Student: Which surface does this 92-residue minibinder cover on its target, a VOC domain-containing protein from Sordariomycetes?

Target: MSSFAIVKDIDHLVLTCHDVQATIAWYTKYLGMKHEPFGPESSPRHALKFGTHKINLHQRGNEFEPKARTALPGTTDLCFILEEGTDLQELITEFEKEGIKVLEGGGVVARTGAMGGIKSIYVRDPDGNLIELSYYTS

Starting binder: ELKKLLGKKVEIKPSPDYPDALIVKIAGKEFLAFLEEDKKGEKYYYLNGFIEIDGEFRPISATILASKLDKVKIKSSDFPEEVEIKVKKIIV

Folding the sequences together gives this model.
């Protein structure tokens, strides 16, 4: 028997934010995502768009329902693949200038992505989510 | 200017969601700060985010030494040197 359904792709994710506006500013400034407001003006919603995906943002304490059972700021670990030509060492330097701590001793680390080996750096967003920024090595 | 606003007061209180996090109020804005540890094993709370001034978001990051909770060390690309501000109030 085959599966009941066949998943084709991930369309979007949700982040629960301590402050949605701070998250918008962070991701648009540092990761080049585009803010997309949507929904009715009486209950405005926000998304961050990048590539063929988006991240919907929920304000902690005023989340759109239904939501994840334990939807809190800082619960998410994400890996984003960077645009080709990105210099990870330069990115470390720029984050450090902004006071954004680069984890793993401030260096580039080797990890395994969905399609093979990647080189990564790690930072925390304003909610303490773990953000891995990577490119494929092969 | 962001630097002038930082001199007013800093308040801290426990996070309602995490025992290892604080809510840190800097210049009237709340930030979520999680407990971290440096290479020497010293524990501190860390946050990064933005403060809005006249419709513009200005980057800010800060640390607070977990053993004392008496001072906030604040960094921003808006000023070249780290600023230290006393914690004025701790809400329990």
């Amino acid at each position: 028997m085959s599966s009941f359904a066949i998943v084709k792709d991930i369309d979007h994710l949700v982040l629960t934010c301590h402050d949605v506006q701070a998250t918008i500013a962070w991701y648009t400034k540092y990761l080049g995502m585009k803010h997309e407001p949507f929904g009715p003006e009486s209950s405005p919603r926000h998304a961050l768009k990048f590539g063929t995906h988006k991240i919907n943002l929920h304000q902690r304490g005023n989340e759109f329902e239904p939501k994840a059972r334990t939807a809190l700021p800082g619960t998410t670990d994400l890996c984003f693949i960077l645009e080709e030509g990105t210099d990870l060492q330069e990115l470390i330097t720029e984050f450090e200038k902004e006071g954004i701590k680069v984890l793993e001793g401030g260096g580039v680390v080797a990890r395994t992505g969905a399609m093979g080996g990647i080189k990564s750096i790690y930072v925390r967003d304003p909610d303490g989510n773990l953000i891995e920024l990577s490119y494929y090595t092969s | 200017e962001l630097k002038k606003l930082l001199g007013k007061k800093v308040e801290i209180k426990p996070s309602p969601d995490y025992p290892d996090a604080l809510i840190v109020k800097i210049a009237g804005k709340e930030f979520l700060a999680f407990l971290e540890e440096d290479k020497k094993g010293e524990k501190y709370y860390y946050l990064n985010g933005f403060i809005e001034i006249d419709g513009e978001f200005r980057p800010i990051s800060a640390t607070i030494l977990a053993s004392k909770l008496d001072k906030v060390k604040i960094k921003s690309s808006d000023f070249p040197e780290e600023v230290e501000i006393k914690v004025k109030k701790i809400i329990v």

Tutor: The binder's strands lie across the target's helix around W26 and neighboring stretches at H18, G99 to K101, and R124 to G128. A binder loop reaches target R60, L72 and P73. All structures and changes in binding here come from computation, not measurement.

Student: Binder F34 rests against target G128. What does F34->W do?

Tutor: Predicted binding is about the same, so the starting binder remains the working design. Tryptophan keeps that contact, touches target D127 and hydrogen-bonds to its backbone, without evident benefit.

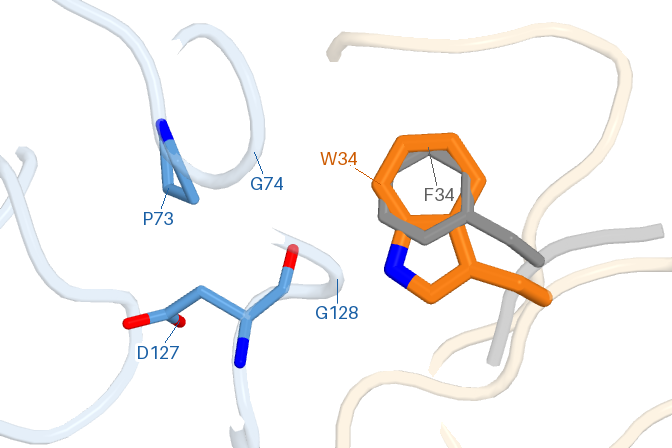
F34->W beside target P73, G74, D127 and G128, with the old side chain gray, the new one orange and target residues blue. The close-ups each come from a single predicted structure, whose polar contacts are dashed; the discussion ignores those that don't recur across predictions.

Student: And K40->E, at a loop residue with no lasting target contact?

Tutor: The variant performs similarly in silico and is set aside. Glutamate finds no partner either, which probably explains why reversing the charge matters little.

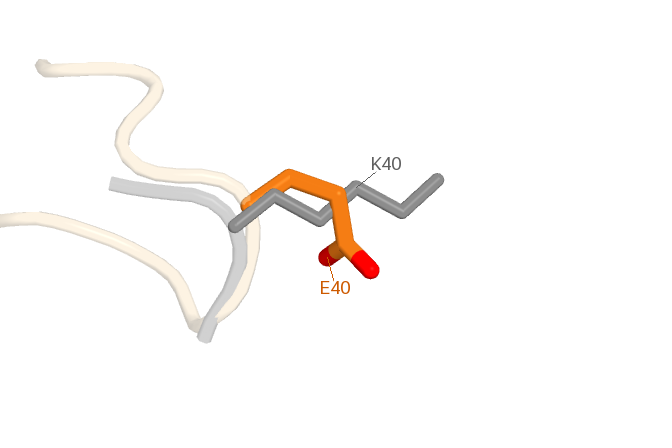
K40->E, with no target residue near enough to draw.

Student: Binder S61 touches target G99 and hydrogen-bonds to its backbone. What about S61->D?

Tutor: The modelled interaction gets far weaker. Aspartate still touches G99 but loses the hydrogen bond, and binder Y46 loses its bond to the target K101 backbone. A carboxylate may be poorly tolerated near backbone carbonyls and the target's acidic E98.

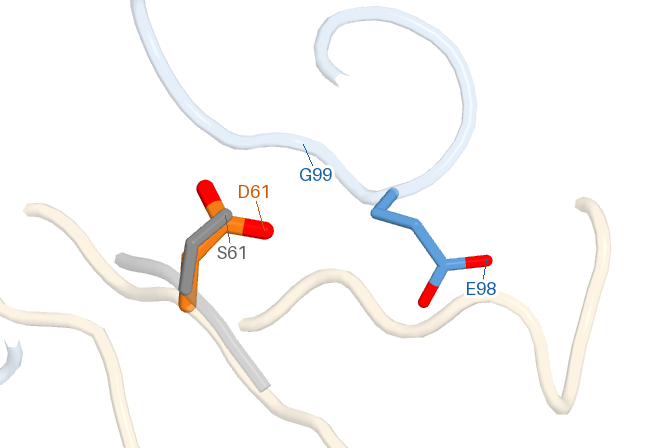
S61->D beside target E98 and G99.

Student: N48, on binder strand 4, hydrogen-bonds to target W26 and the R124 backbone. How does N48->Q fare?

Tutor: It outperforms the start in silico and becomes the working design. Glutamine keeps both bonds and also lies against target D125 and P126. Its extra methylene plausibly improves the fit, although binder Y44 and Y46 lose hydrogen bonds to target K101.

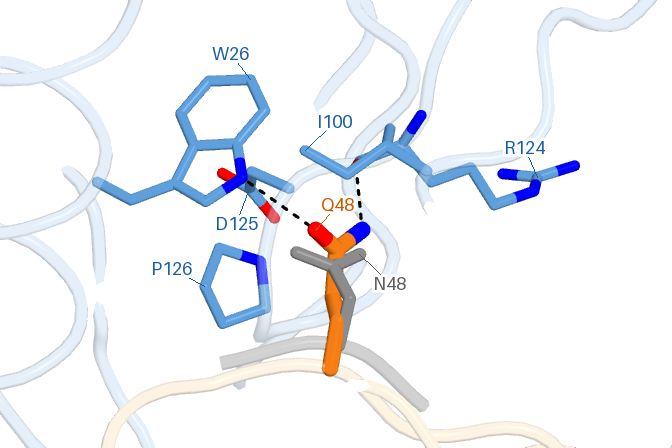
N48->Q among target W26, I100, R124, D125 and P126.

Student: Binder K29 forms a salt bridge with target D19. What happens with K29->R?

Tutor: Predicted binding is stronger, and the edit is carried forward. The bridge persists, while binder E30 gains contact with target H18. Arginine's broad guanidinium group may engage the carboxylate with better geometry.

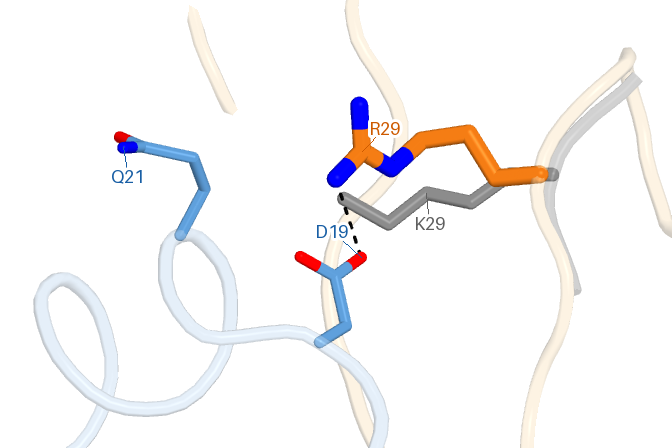
K29->R beside target D19 and Q21.

Student: Binder F31 only grazes target H18. What of F31->N?

Tutor: This variant underperforms the working design in silico. Asparagine also grazes H18, and some contacts appear elsewhere, but binder D17 and Y18 lose contact with target L72, as does binder I23 with target H18. The phenyl ring may help position the surrounding binder structure.

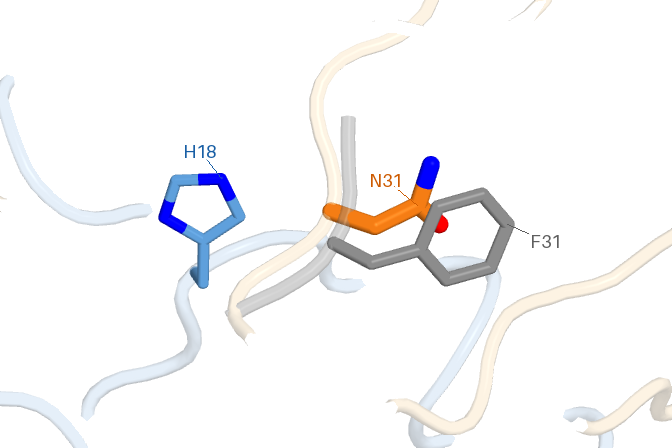
F31->N beside target H18.

Student: Binder Y18 leans on target L72 and hydrogen-bonds to the P73 backbone. What does Y18->T change?

Tutor: Predicted binding holds level, and tyrosine stays. Threonine merely brushes target P73, but gains elsewhere, including a hydrogen bond from binder E30 to target H18, may compensate.

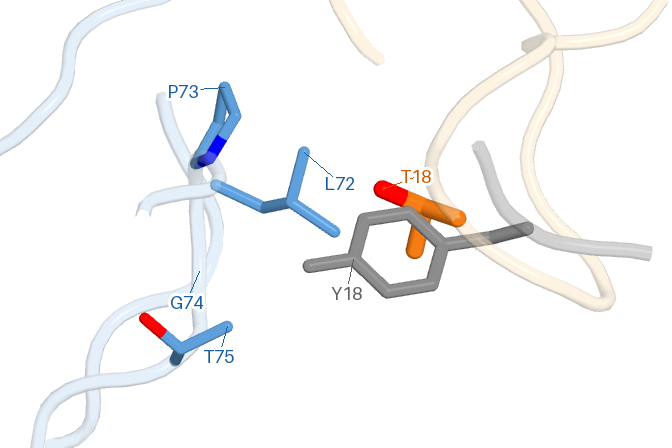
Y18->T near target L72, P73, G74 and T75.

Student: Binder K40 still lacks a steady partner. How does K40->E do in the current working design?

Tutor: Again the modelled interaction is essentially unchanged, and the edit is dropped. Binder S77 picks up contact with target E98, but the new glutamate itself remains unengaged.

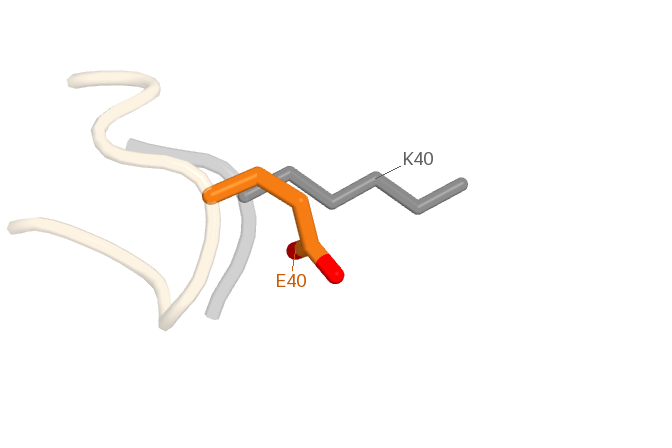
K40->E, with no target residue within drawing range.

Student: Binder E36 now makes only glancing contact with target K101. What about E36->W?

Tutor: It roughly ties in silico and is not kept. Tryptophan lies against target K101 and L103, so the contacts alone don't explain the lack of gain.

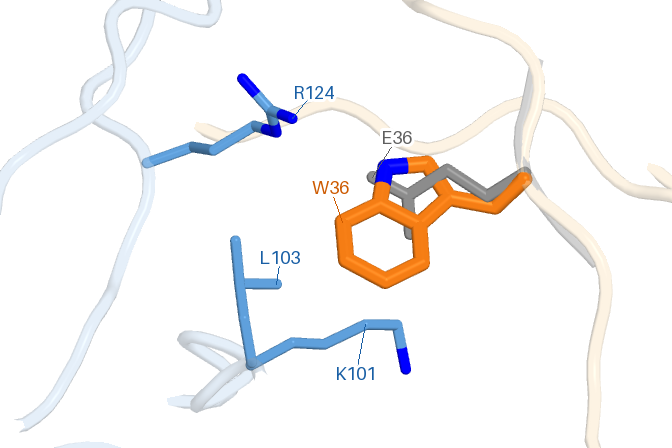
E36->W near target K101, L103 and R124.

Student: And E36->D, starting from that same glancing contact?

Tutor: Predicted binding is again similar, so glutamate stays. Aspartate forms a salt bridge with target K101, but the cost of shedding water may offset the attraction.

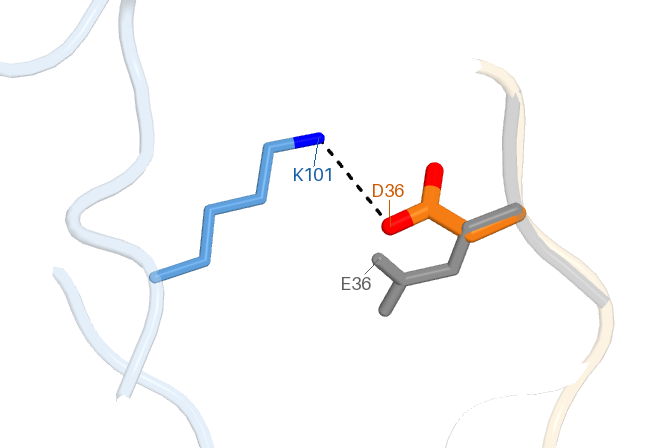
E36->D beside target K101.

Student: K75, on binder strand 6, has no persistent target contact at this point. What does K75->F do?

Tutor: The modelled interaction gets stronger, and the edit joins the working design. Phenylalanine settles against target E98 and G99, while binder F57 gains contact with target A22 and binder S77 with target E98. Glycine leaves the backbone accessible, which probably suits a flat ring.

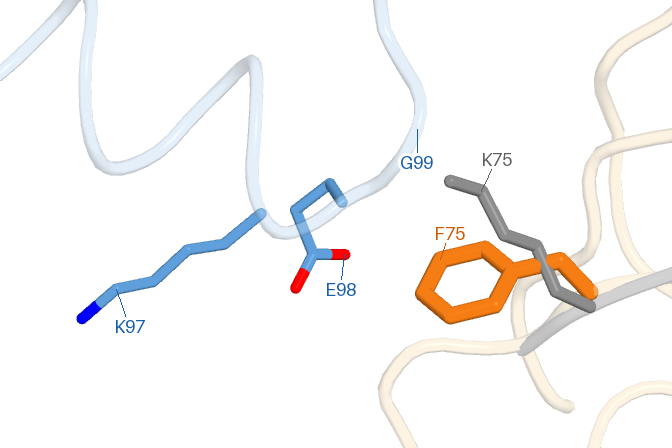
K75->F beside target K97, E98 and G99.

Student: Binder F50 sits against the target helix at A25, W26 and K29. How does F50->I compare?

Tutor: Predicted binding is weaker. Isoleucine contacts target Q21 and A22 instead, and several other contacts disappear, though binder D78 gains a salt bridge with target K29. The shorter, branched side chain apparently cannot cover the ring's patch.

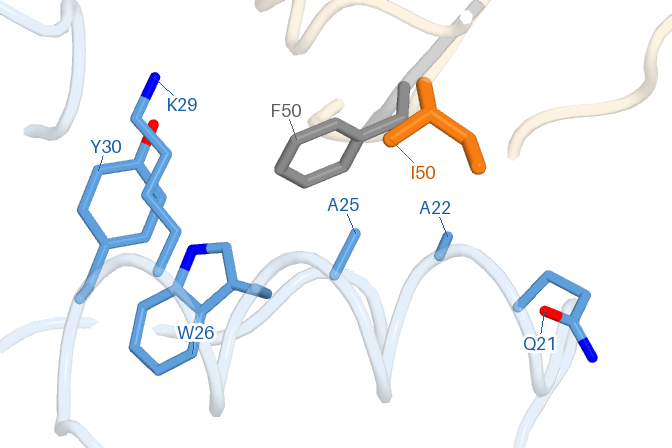
F50->I near target Q21, A22, A25, W26, K29 and Y30.

Student: Binder S61 now just skims target E98 and G99. What happens with S61->Y?

Tutor: The variant underperforms in silico. Tyrosine rests on both residues, but binder F75 loses contact with them, suggesting that the rings compete for one patch.

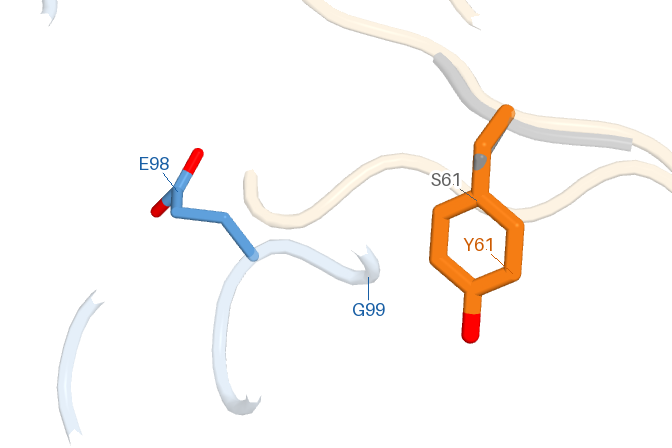
S61->Y beside target E98 and G99.

Student: What about F31->Y, where the binder's phenylalanine brushes target H18?

Tutor: There is no appreciable change in predicted binding, and phenylalanine stays. Tyrosine touches H18 just as lightly, and probably preserves whatever structural support the ring provides.

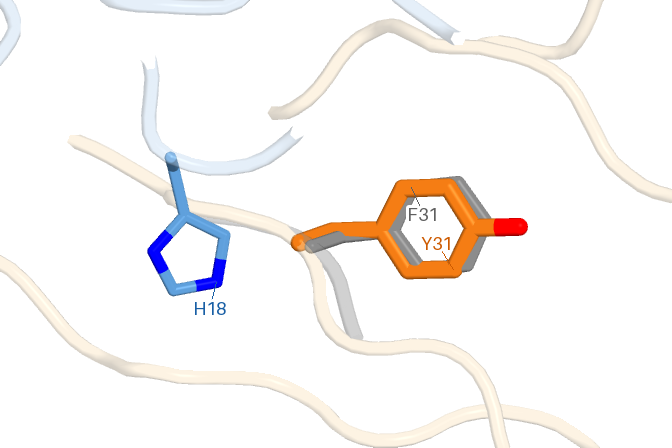
F31->Y beside target H18.

Student: The binder's loop residue D17 forms a salt bridge with target R60 and touches L72. How does D17->Q fare?

Tutor: The modelled interaction gets weaker. Glutamine keeps the L72 contact but, being neutral, loses the bridge, which is the likely cause.

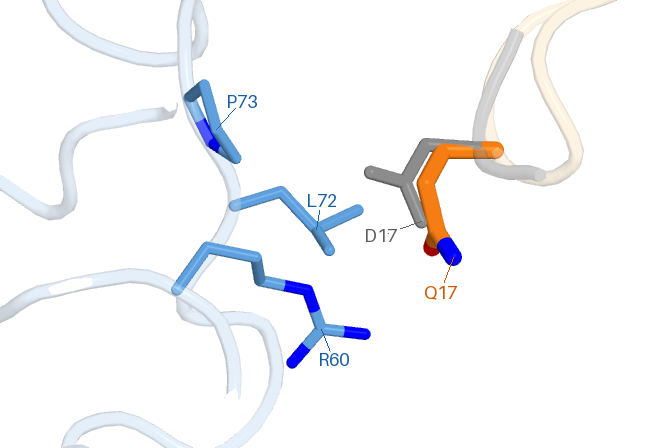
D17->Q near target R60, L72 and P73.

Student: And F31->W, given binder F31's light touch on target H18?

Tutor: Predicted binding is far weaker. Tryptophan reaches target D19 and A22, but despite other gains, binder Q48 loses contact with target D125, and binder F50 with target A25. The larger ring may wedge the binder out of its preferred seating.

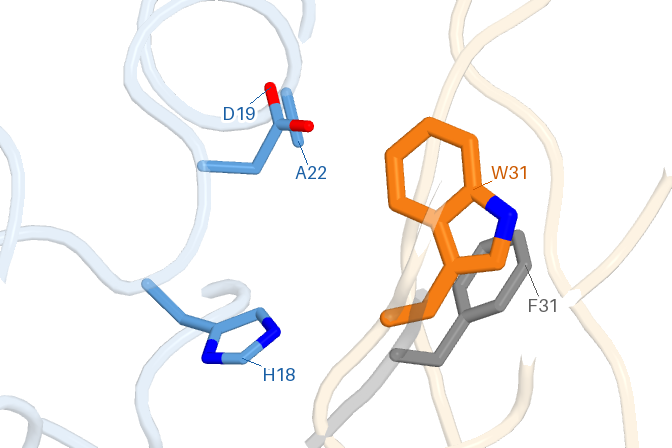
F31->W near target H18, D19 and A22.

Student: Which design comes out best overall?

Tutor: The one carrying N48->Q + K29->R + K75->F. It far outperforms the start in silico, and its interface is predicted with confidence.

Final binder: ELKKLLGKKVEIKPSPDYPDALIVKIAGREFLAFLEEDKKGEKYYYLQGFIEIDGEFRPISATILASKLDKVKIFSSDFPEEVEIKVKKIIV

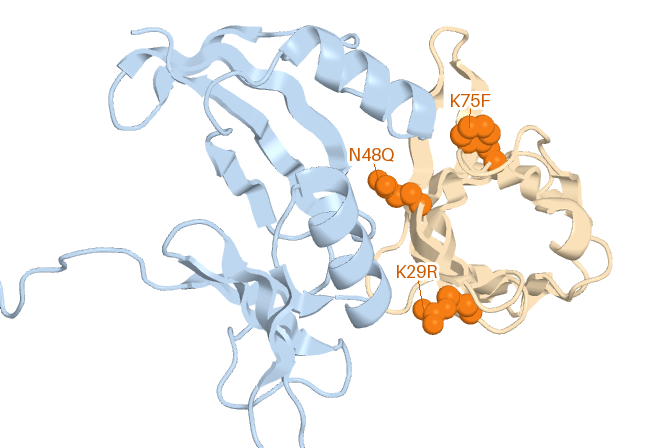
The final complex, with the target pale blue, the binder pale orange and the side chains from N48->Q + K29->R + K75->F as orange spheres.

Student: So what does this target want from a binder?

Tutor: The predictions favor glutamine at binder position 48, hydrogen-bonding to target W26 and the R124 backbone while fitting against D125 and P126. They favor aromatic rings at binder 50, on the target helix, and binder 75, over target E98 and G99. Complementary charges also appear to carry the interface: binder R29 with target D19, and binder D17 with target R60.

At binder 31, phenylalanine or tyrosine fares better than small, polar asparagine or bulky tryptophan. At binder 61, serine is preferred to aspartate or, with F75 present, tyrosine. The edits tried at binder 18, 34, 36 and 40 make little computed difference. Above all, the predictions argue against adding bulk that displaces existing contacts, since touching more of the target does not by itself strengthen the modelled interaction.